The target is a transcriptional regulator of the HxlR family. Its binding site combines a helical surface, rich in polar and positively charged side chains, with neighbouring strands and a proline-rich loop.

Target sequence: MAGRAISGPCQAWPEESGFIREVLDRIGDKWTVLVISTLSGSSLRYSDLQASIPGISQRMLTVTLKALERDGMILRTAYPEIPPRVEYELTALGRSLLDSAMALVSWAVAHHEDVGASRRAHEQTGVGREKARAAASEDSPVR

Starting design, a 63-residue minibinder: MRKIIVYDKDFYGPPLKFTYKDKETMYYDGHIYVLKDGEWKIDAMVLDVYQEGDYVIFELLPN

Computed backbone of the complex, before any changes:
Amino acid sequence: MAGRAISGPCQAWPEESGFIREVLDRIGDKWTVLVISTLSGSSLRYSDLQASIPGISQRMLTVTLKALERDGMILRTAYPEIPPRVEYELTALGRSLLDSAMALVSWAVAHHEDVGASRRAHEQTGVGREKARAAASEDSPVR
Amino acid sequence: MRKIIVYDKDFYGPPLKFTYKDKETMYYDGHIYVLKDGEWKIDAMVLDVYQEGDYVIFELLPN
């Protein structure tokens, strides 16, 4: 945009903007963030991951793990036991993203009440404006 | 997407096992395994498992 300050990551890094969007698309999925943060402490089995992430379906866990493995964020290791033990763990690349993932989780924990309060205030203000407009319309001369 | 369809009375185990296309097959901990040369090898990750009538359906994401 000529003559205007341009802010935002895609304008600041135009050559990387395609990759920035890809990363945001993949990591903007809540299940991706929750899987990465859940693996922060140790390797886990599939069932452990599913149990540790309330509300994740098997479909979403499977799709998320496959995408993370493809992108090099996690490593799947199969141990030759009977039955086999398969575990997932963060790679070095996955760990480098961990701080950002945990920051998002921490923000959600810290601010969910503030968001709730704002929503309630907005609904009350919206209702108040609706009633005020209706009242003004009934009492006002034709404008 | 792949599907495996198994009559529910054909299962044995635990873990849940069945014969599919003449191979011993196992569902365990989010994965499908096939017995090859005395070893259980990962064949697929499981997207969903559900029952329709007398059959259990596995929806799979290939390795």

All structures and binding effects described here are computed, not measured. Each step applies substitutions to the best design so far, and every substitution refers to a binder position.

Step 1. Is the interaction with the target likely to be reinforced by D48E/L61I? Binder D48, in strand 5, only grazes target Q58 and R59, while binder L61, in strand 6, rests against target T62 and K66.

Result: Yes, it is predicted to be reinforced, and both substitutions are carried forward. E48 forms a salt bridge with target R59, and I61 keeps the contact with target K66 but not T62. Glutamate is one methylene longer than aspartate, which probably brings its charge within reach of the arginine, although neither substitution is tested alone.

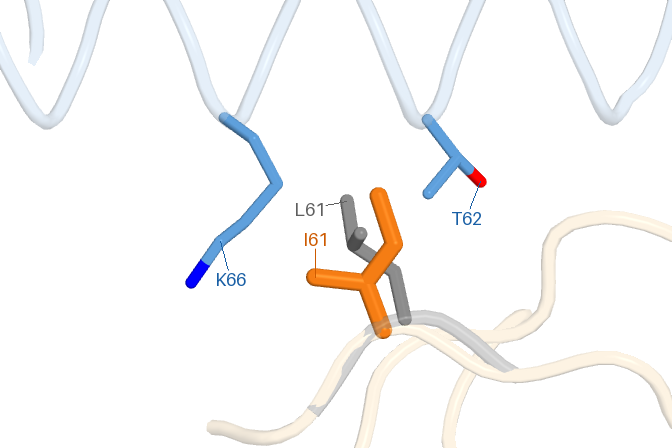
L61I beside target T62 and K66, with the old side chain in gray, the new one in orange and target residues in blue. The close-ups each come from a single predicted structure, whose polar contacts are dashed; only those that persist from model to model count as bonds in the text.

Step 2. What is the verdict on Y27S/Y28K/G30L? In binder strand 3, Y27 hydrogen-bonds to target Q58, and Y28 hydrogen-bonds to target R45 and lies against P83. The binder's loop residue G30 brushes target Y46 and Q58.

Result: Unfavourable, with much weaker predicted binding. No reliable bound structure emerges, so the new contacts are unknown. Losing both tyrosines and placing a positive lysine near target R45 are plausible causes.

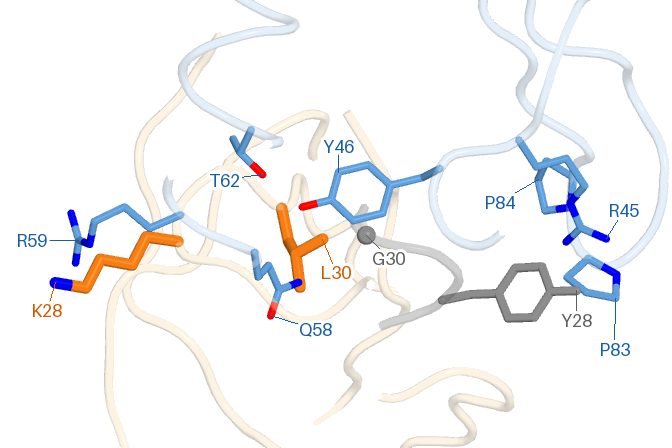
Y28K and G30L, overlaid on the earlier pose, near target R45, Y46, Q58 and P83.

Step 3. Gain, loss or no change from Y28E/D29M? Binder Y28 touches target R45 and P83. In the adjoining binder loop, D29 forms a salt bridge with target R45 and hydrogen-bonds to the backbone and side chain of target S47.

Result: A large predicted loss, with the binder's position left uncertain. Methionine cannot reproduce aspartate's polar network, and glutamate has no ring to lay against proline, so either change could be responsible.

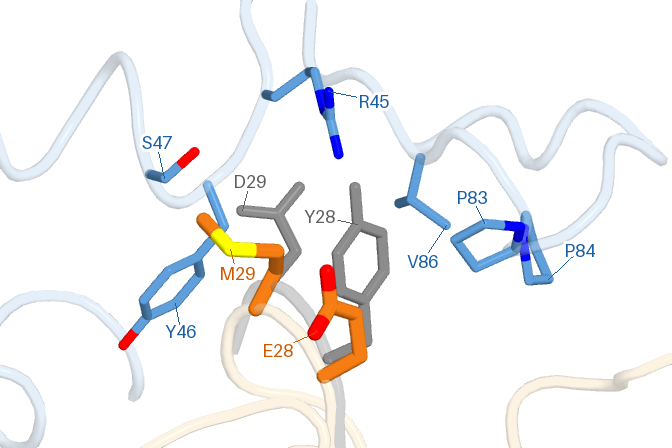
D29M and Y28E, overlaid on the earlier pose, near target R45, S47 and P83.

Step 4. Is Y33W/V46T/E59Y deleterious to binding of the target? Binder Y33, in strand 4, sits against target P84 and V86. Binder V46, in strand 5, touches target Q58 and makes a backbone hydrogen bond to T62. Binder E59, in strand 6, pairs with target R59.

Result: Yes, it is predicted to be strongly deleterious, and the complex cannot be modelled with confidence. Tyrosine lacks the charge needed for the salt bridge, and the larger tryptophan may fit poorly against the target.

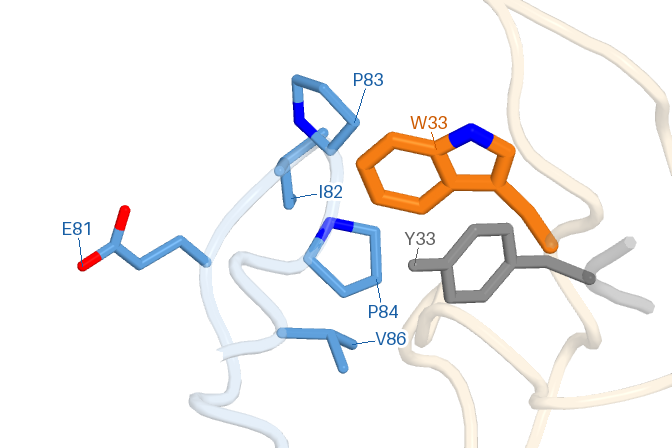
Y33W, overlaid on the earlier pose, near target P83, P84 and V86.

Step 5. How should Y28F/E48N be ranked against the best design so far? Binder Y28 hydrogen-bonds to target R45 and covers P83, while binder E48 forms a salt bridge with target R59.

Result: Far below it in predicted binding. F28 still covers target P83 but has no hydroxyl for R45, and the neutral N48 hardly reaches target R59. The lost links to these arginines probably explain the drop, though their shares cannot be separated.

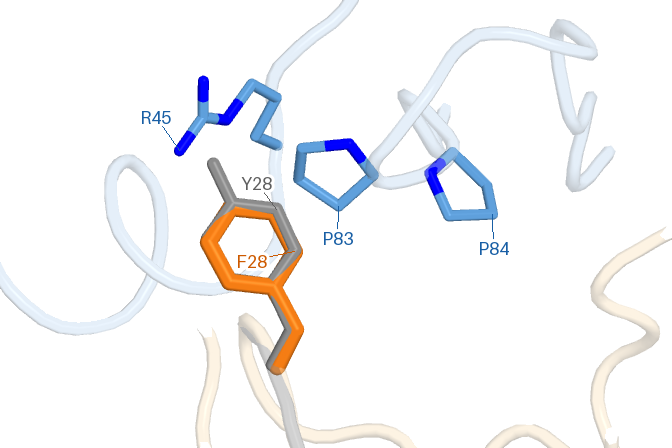
Y28F beside target R45, P83 and P84.

Step 6. Is the interaction likely to be reinforced by Y27F/D29M/L47A? Binder Y27 bonds to target Q58, and binder D29 to target R45 and S47. Binder L47, in strand 5, nestles against target R59 and T62 and shares a backbone-to-backbone hydrogen bond with R59.

Result: No, it is predicted to be severely undermined, with no dependable binding arrangement. The first two substitutions remove hydrogen-bonding groups, while alanine offers less packing surface than leucine. Any of these losses could contribute.

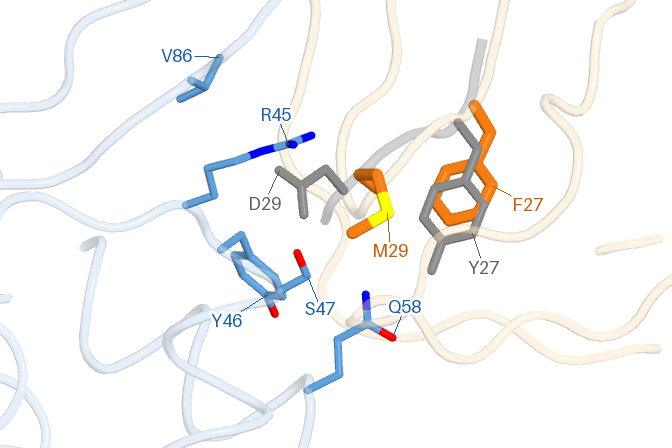
D29M and Y27F, overlaid on the earlier pose, near target R45, S47 and Q58.

Step 7. What is the verdict on G30R/Y33G/V46A? Binder G30 skims target Y46 and Q58, binder Y33 covers target P84 and V86, and binder V46 meets target Q58 and T62.

Result: Unfavourable, with binding expected to be much weaker and the new contacts unresolved. Removing the ring at position 33 and trimming the valine probably sacrifices packing. Arginine may also be hard to accommodate in the binder loop.

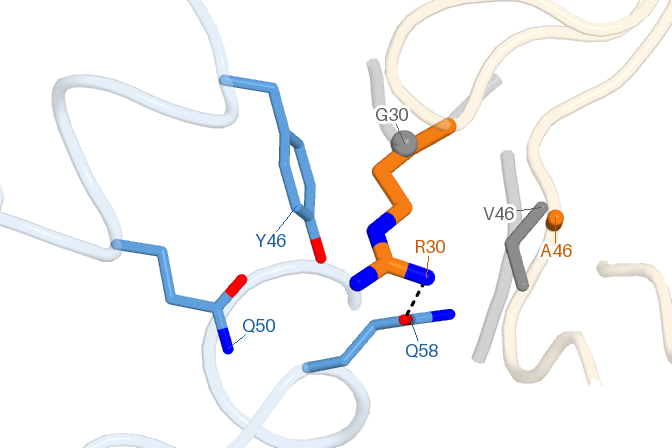
V46A and G30R with target Y46, Q50 and Q58.

Step 8. Gain, loss or no change from G30W/Y33I/V46Y? As before, binder G30 lies just within reach of target Y46 and Q58, binder Y33 contacts target P84 and V86, and binder V46 contacts target Q58 and T62.

Result: A large computed loss, and the binder cannot be placed reliably. Two bulky aromatics near target Q58 may crowd the interface, while branched isoleucine may be a poor stand-in for a flat ring.

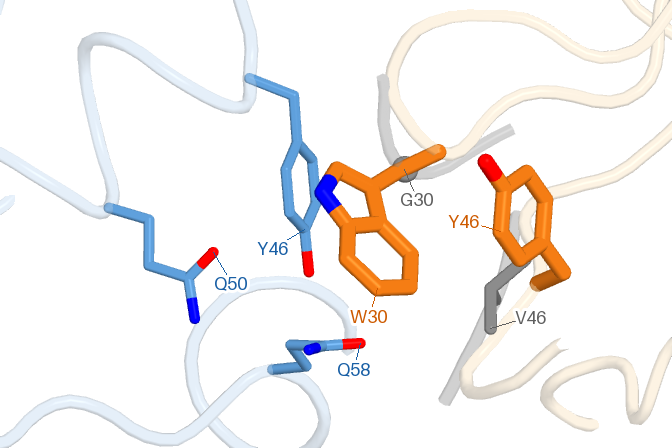
G30W and V46Y with target Y46, Q50 and Q58.

Step 9. Is P15L/G30Y deleterious to binding? Both positions lie in binder loops, with P15 resting on target P83 and G30 lightly touching target Y46 and Q58.

Result: Yes, it is modelled as strongly deleterious, with no trustworthy bound structure. Proline restricts the backbone, whereas glycine allows conformations that other residues disfavour, so replacing either could distort a loop.

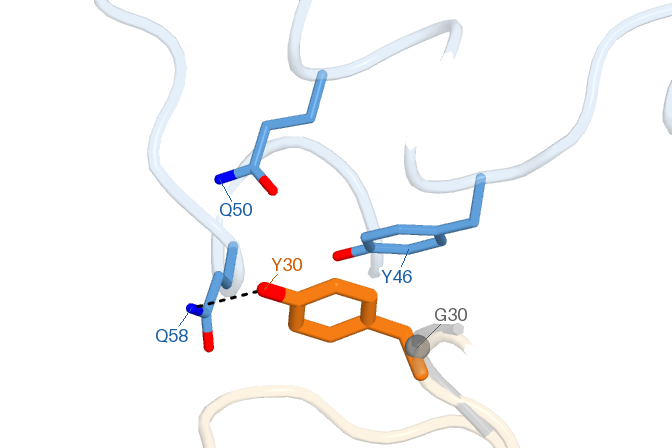
G30Y with target Y46, Q50 and Q58.

Step 10. How should P15A/D29T/I61L be ranked against the best design so far? Binder P15 touches target P83, binder D29 engages target R45 and S47, and binder I61 lies along target K66.

Result: Far below it in predicted binding, with the interface unresolved. Leucine at position 61 is accommodated in the starting design, so suspicion falls more on the other two changes. Threonine can hydrogen-bond but cannot form aspartate's salt bridge, and alanine may loosen the loop at position 15.

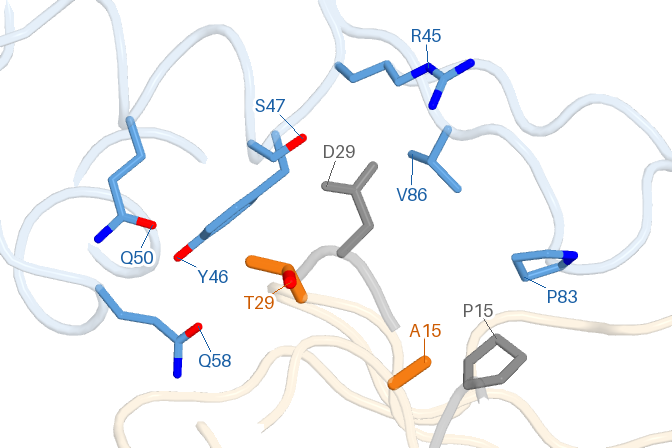
D29T and P15A near target R45, S47 and P83.

Step 11. Is the interaction likely to be reinforced by Y27F/L47E/E59G? Binder Y27 hydrogen-bonds to target Q58, binder L47 sits against target R59 and T62, and binder E59 forms a salt bridge with target R59.

Result: No, it is expected to be greatly undermined, and no convincing complex emerges. Any attraction between the new glutamate and target R59 apparently fails to offset giving up the tyrosine hydroxyl, the leucine packing and the existing salt bridge. Glycine may also destabilize strand 6.

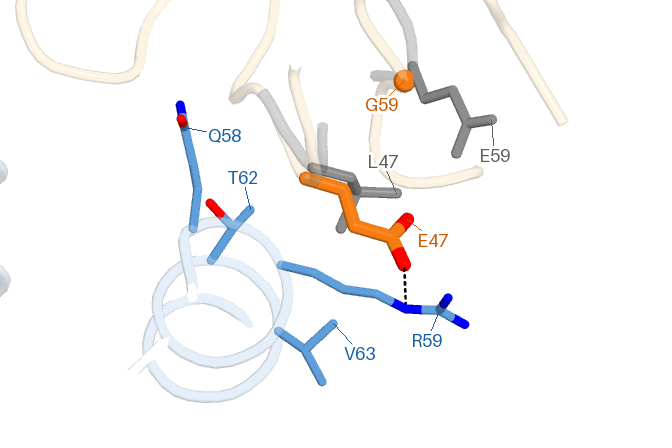
L47E and E59G with target Q58, R59, T62 and V63.

Step 12. What is the verdict on Y28F/L47E/N63D? Binder Y28 contacts target R45 and P83, and binder L47 contacts target R59 and T62. N63, at the binder's C-terminus, hydrogen-bonds to target R76.

Result: Unfavourable, with weaker predicted binding. E47 keeps the backbone bond and packing with target R59 and adds a salt bridge to it, but leaves target T62, which binder I61 now touches. D63 forms a salt bridge with target R76, while F28 keeps target P83 and again loses the bond to R45. The new charge pairs seem not to repay the losses, perhaps because charged groups give up favourable hydration when they pair.

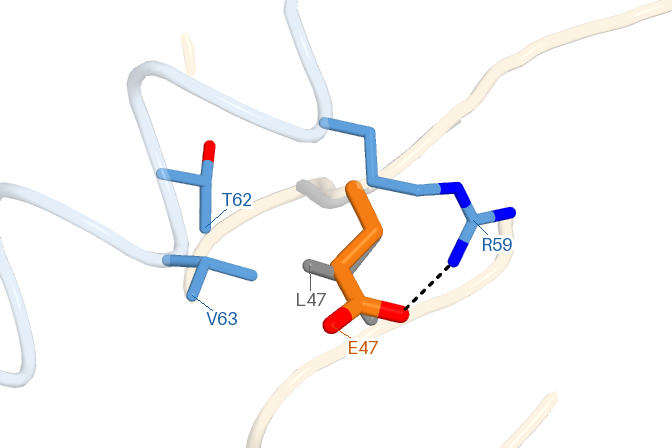
L47E beside target R59, T62 and V63.

Step 13. Gain, loss or no change from Y33F/W40Y/P62D? Binder Y33 rests on target P84 and V86, and binder W40, in strand 5, also meets P84. The binder's loop residue P62 makes a backbone hydrogen bond to target K66.

Result: A large predicted gain, and all three substitutions are carried forward. F33 and Y40 keep the same packing partners, while D62 only grazes target K66, so the contacts do not explain the improvement. Smaller aromatics may fit this nonpolar patch better, and an added negative charge may suit the basic surface nearby, but no single substitution can be credited.

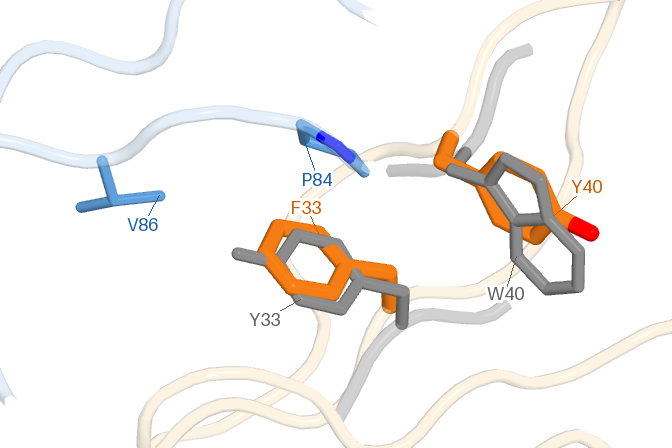
Y33F and W40Y beside target P84 and V86.

Step 14. Is M45D/I61D deleterious to binding? Binder M45, in strand 5, is tucked against target Y46, T62 and L65, and binder I61 leans on target K66.

Result: Yes, it is computed to be strongly deleterious. D45 trades that packing for contact with target K66 and salt bridges to K66 and R76, while D61 still touches K66. Elsewhere, binder P15 and M26 lose contact with target P83. This suggests that the binder shifts, and that charge pairs are a poor replacement for hydrophobic packing here.

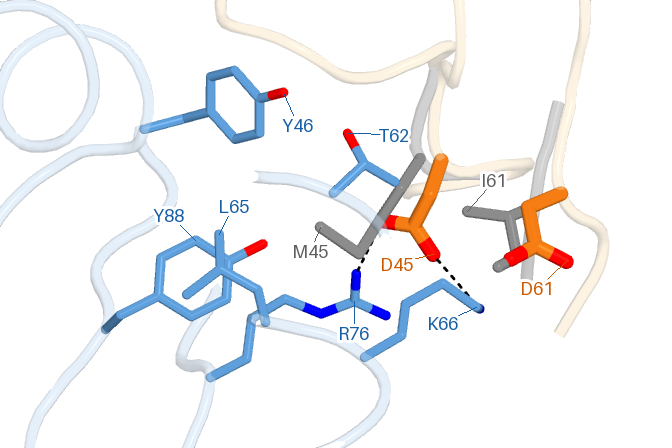
M45D and I61D near target Y46, T62, L65, K66 and R76.

Step 15. How should H31M/V49N be ranked against the best design so far? Binder H31, in strand 4, fits among target Y46, V86 and Y88 and hydrogen-bonds to Y88. Binder V49, in strand 5, has no consistent contact with the target.

Result: Far below it in expected binding, with no clear bound orientation. Methionine lacks histidine's ring and hydrogen-bonding nitrogens, which is a plausible cause. Asparagine also favours strands less than valine does, so the binder's own fold may suffer.

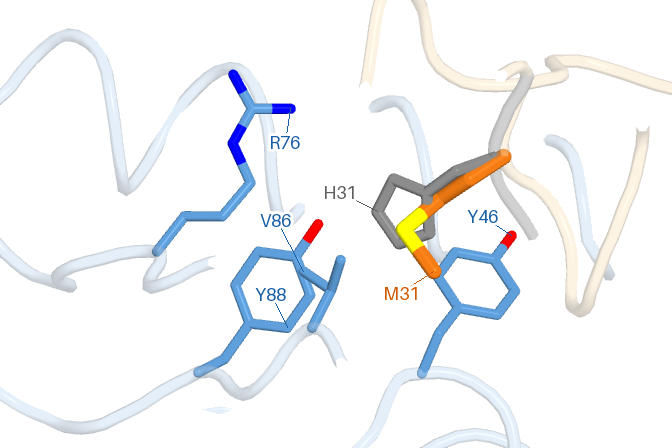
H31M, overlaid on the earlier pose, near target Y46, V86 and Y88.

Step 16. Is the interaction likely to be reinforced by E48D/D62P? Binder E48 forms a salt bridge with target R59, and binder D62 makes only glancing contact with target K66.

Result: No, it is predicted to be badly undermined, and the binder's placement becomes uncertain. The shorter aspartate probably reaches target R59 poorly, as it does before step 1. Both substitutions restore starting residues, however, and the known contacts do not fully explain so large a drop.

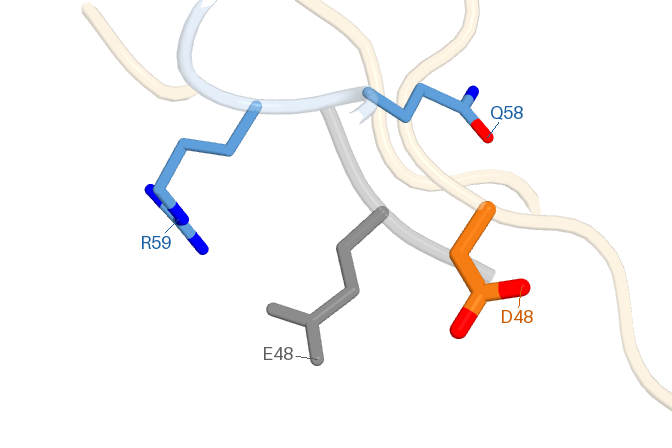
E48D, overlaid on the earlier pose, near target Q58 and R59.

Step 17. What is the verdict on D29R/E59D? Binder D29 lies against target R45, pairs with its charge and hydrogen-bonds to target S47. Binder E59 pairs with target R59.

Result: Unfavourable, with far weaker predicted binding and no reliable model of the complex. Arginine at position 29 probably repels target R45, and the shortened acid at position 59 may struggle to reach its partner.

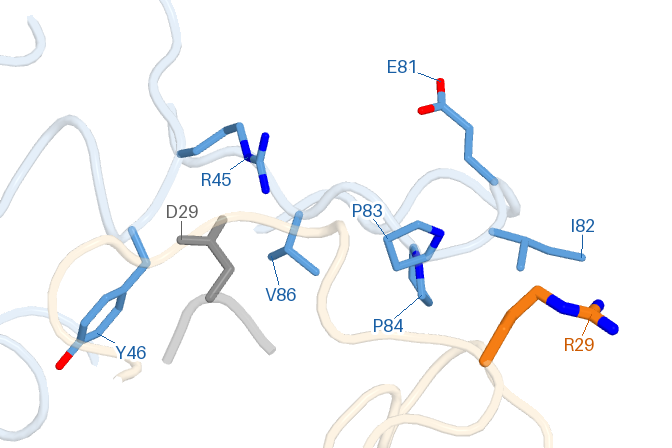
D29R, overlaid on the earlier pose, near target R45, Y46 and P83.

The best design overall comes from step 13. It carries Y33F/W40Y/D48E/L61I/P62D relative to the start and is predicted to bind far better, with a confidently modelled interface.

Final sequence: MRKIIVYDKDFYGPPLKFTYKDKETMYYDGHIFVLKDGEYKIDAMVLEVYQEGDYVIFELIDN

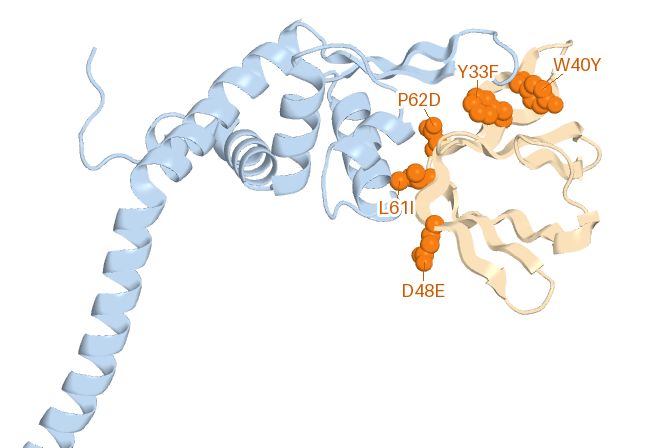
The whole final complex, with the target in pale blue, the binder in pale orange and side chains that differ from the start as orange spheres.

The predictions favour a binder that combines close nonpolar packing with well-placed polar groups, although each positional preference is an inference from substitutions made together. Around target R45 and S47, they favour binder Y28, with its hydroxyl, and the short, acidic D29. Beside these, binder H31 supplies a hydrogen-bonding ring for target Y88. The target's P83, P84 and V86 suit nonpolar and moderately sized aromatic side chains, provided by binder P15, M26, F33, Y40 and I42.

Along the target's helical surface, the predictions favour hydrophobic residues at binder positions 45, 47 and 61, backbone hydrogen bonds from binder V46 and L47, and glutamates at binder positions 48 and 59 that are long enough to reach target R59. Aspartate at binder position 62 belongs to the favoured combination, though its role is unclear. The changes to avoid, on this evidence, are bulky replacements for binder G30, positive charges facing target R45, loss or shortening of the acids that meet the target's arginines, and new salt bridges made at the expense of hydrophobic packing.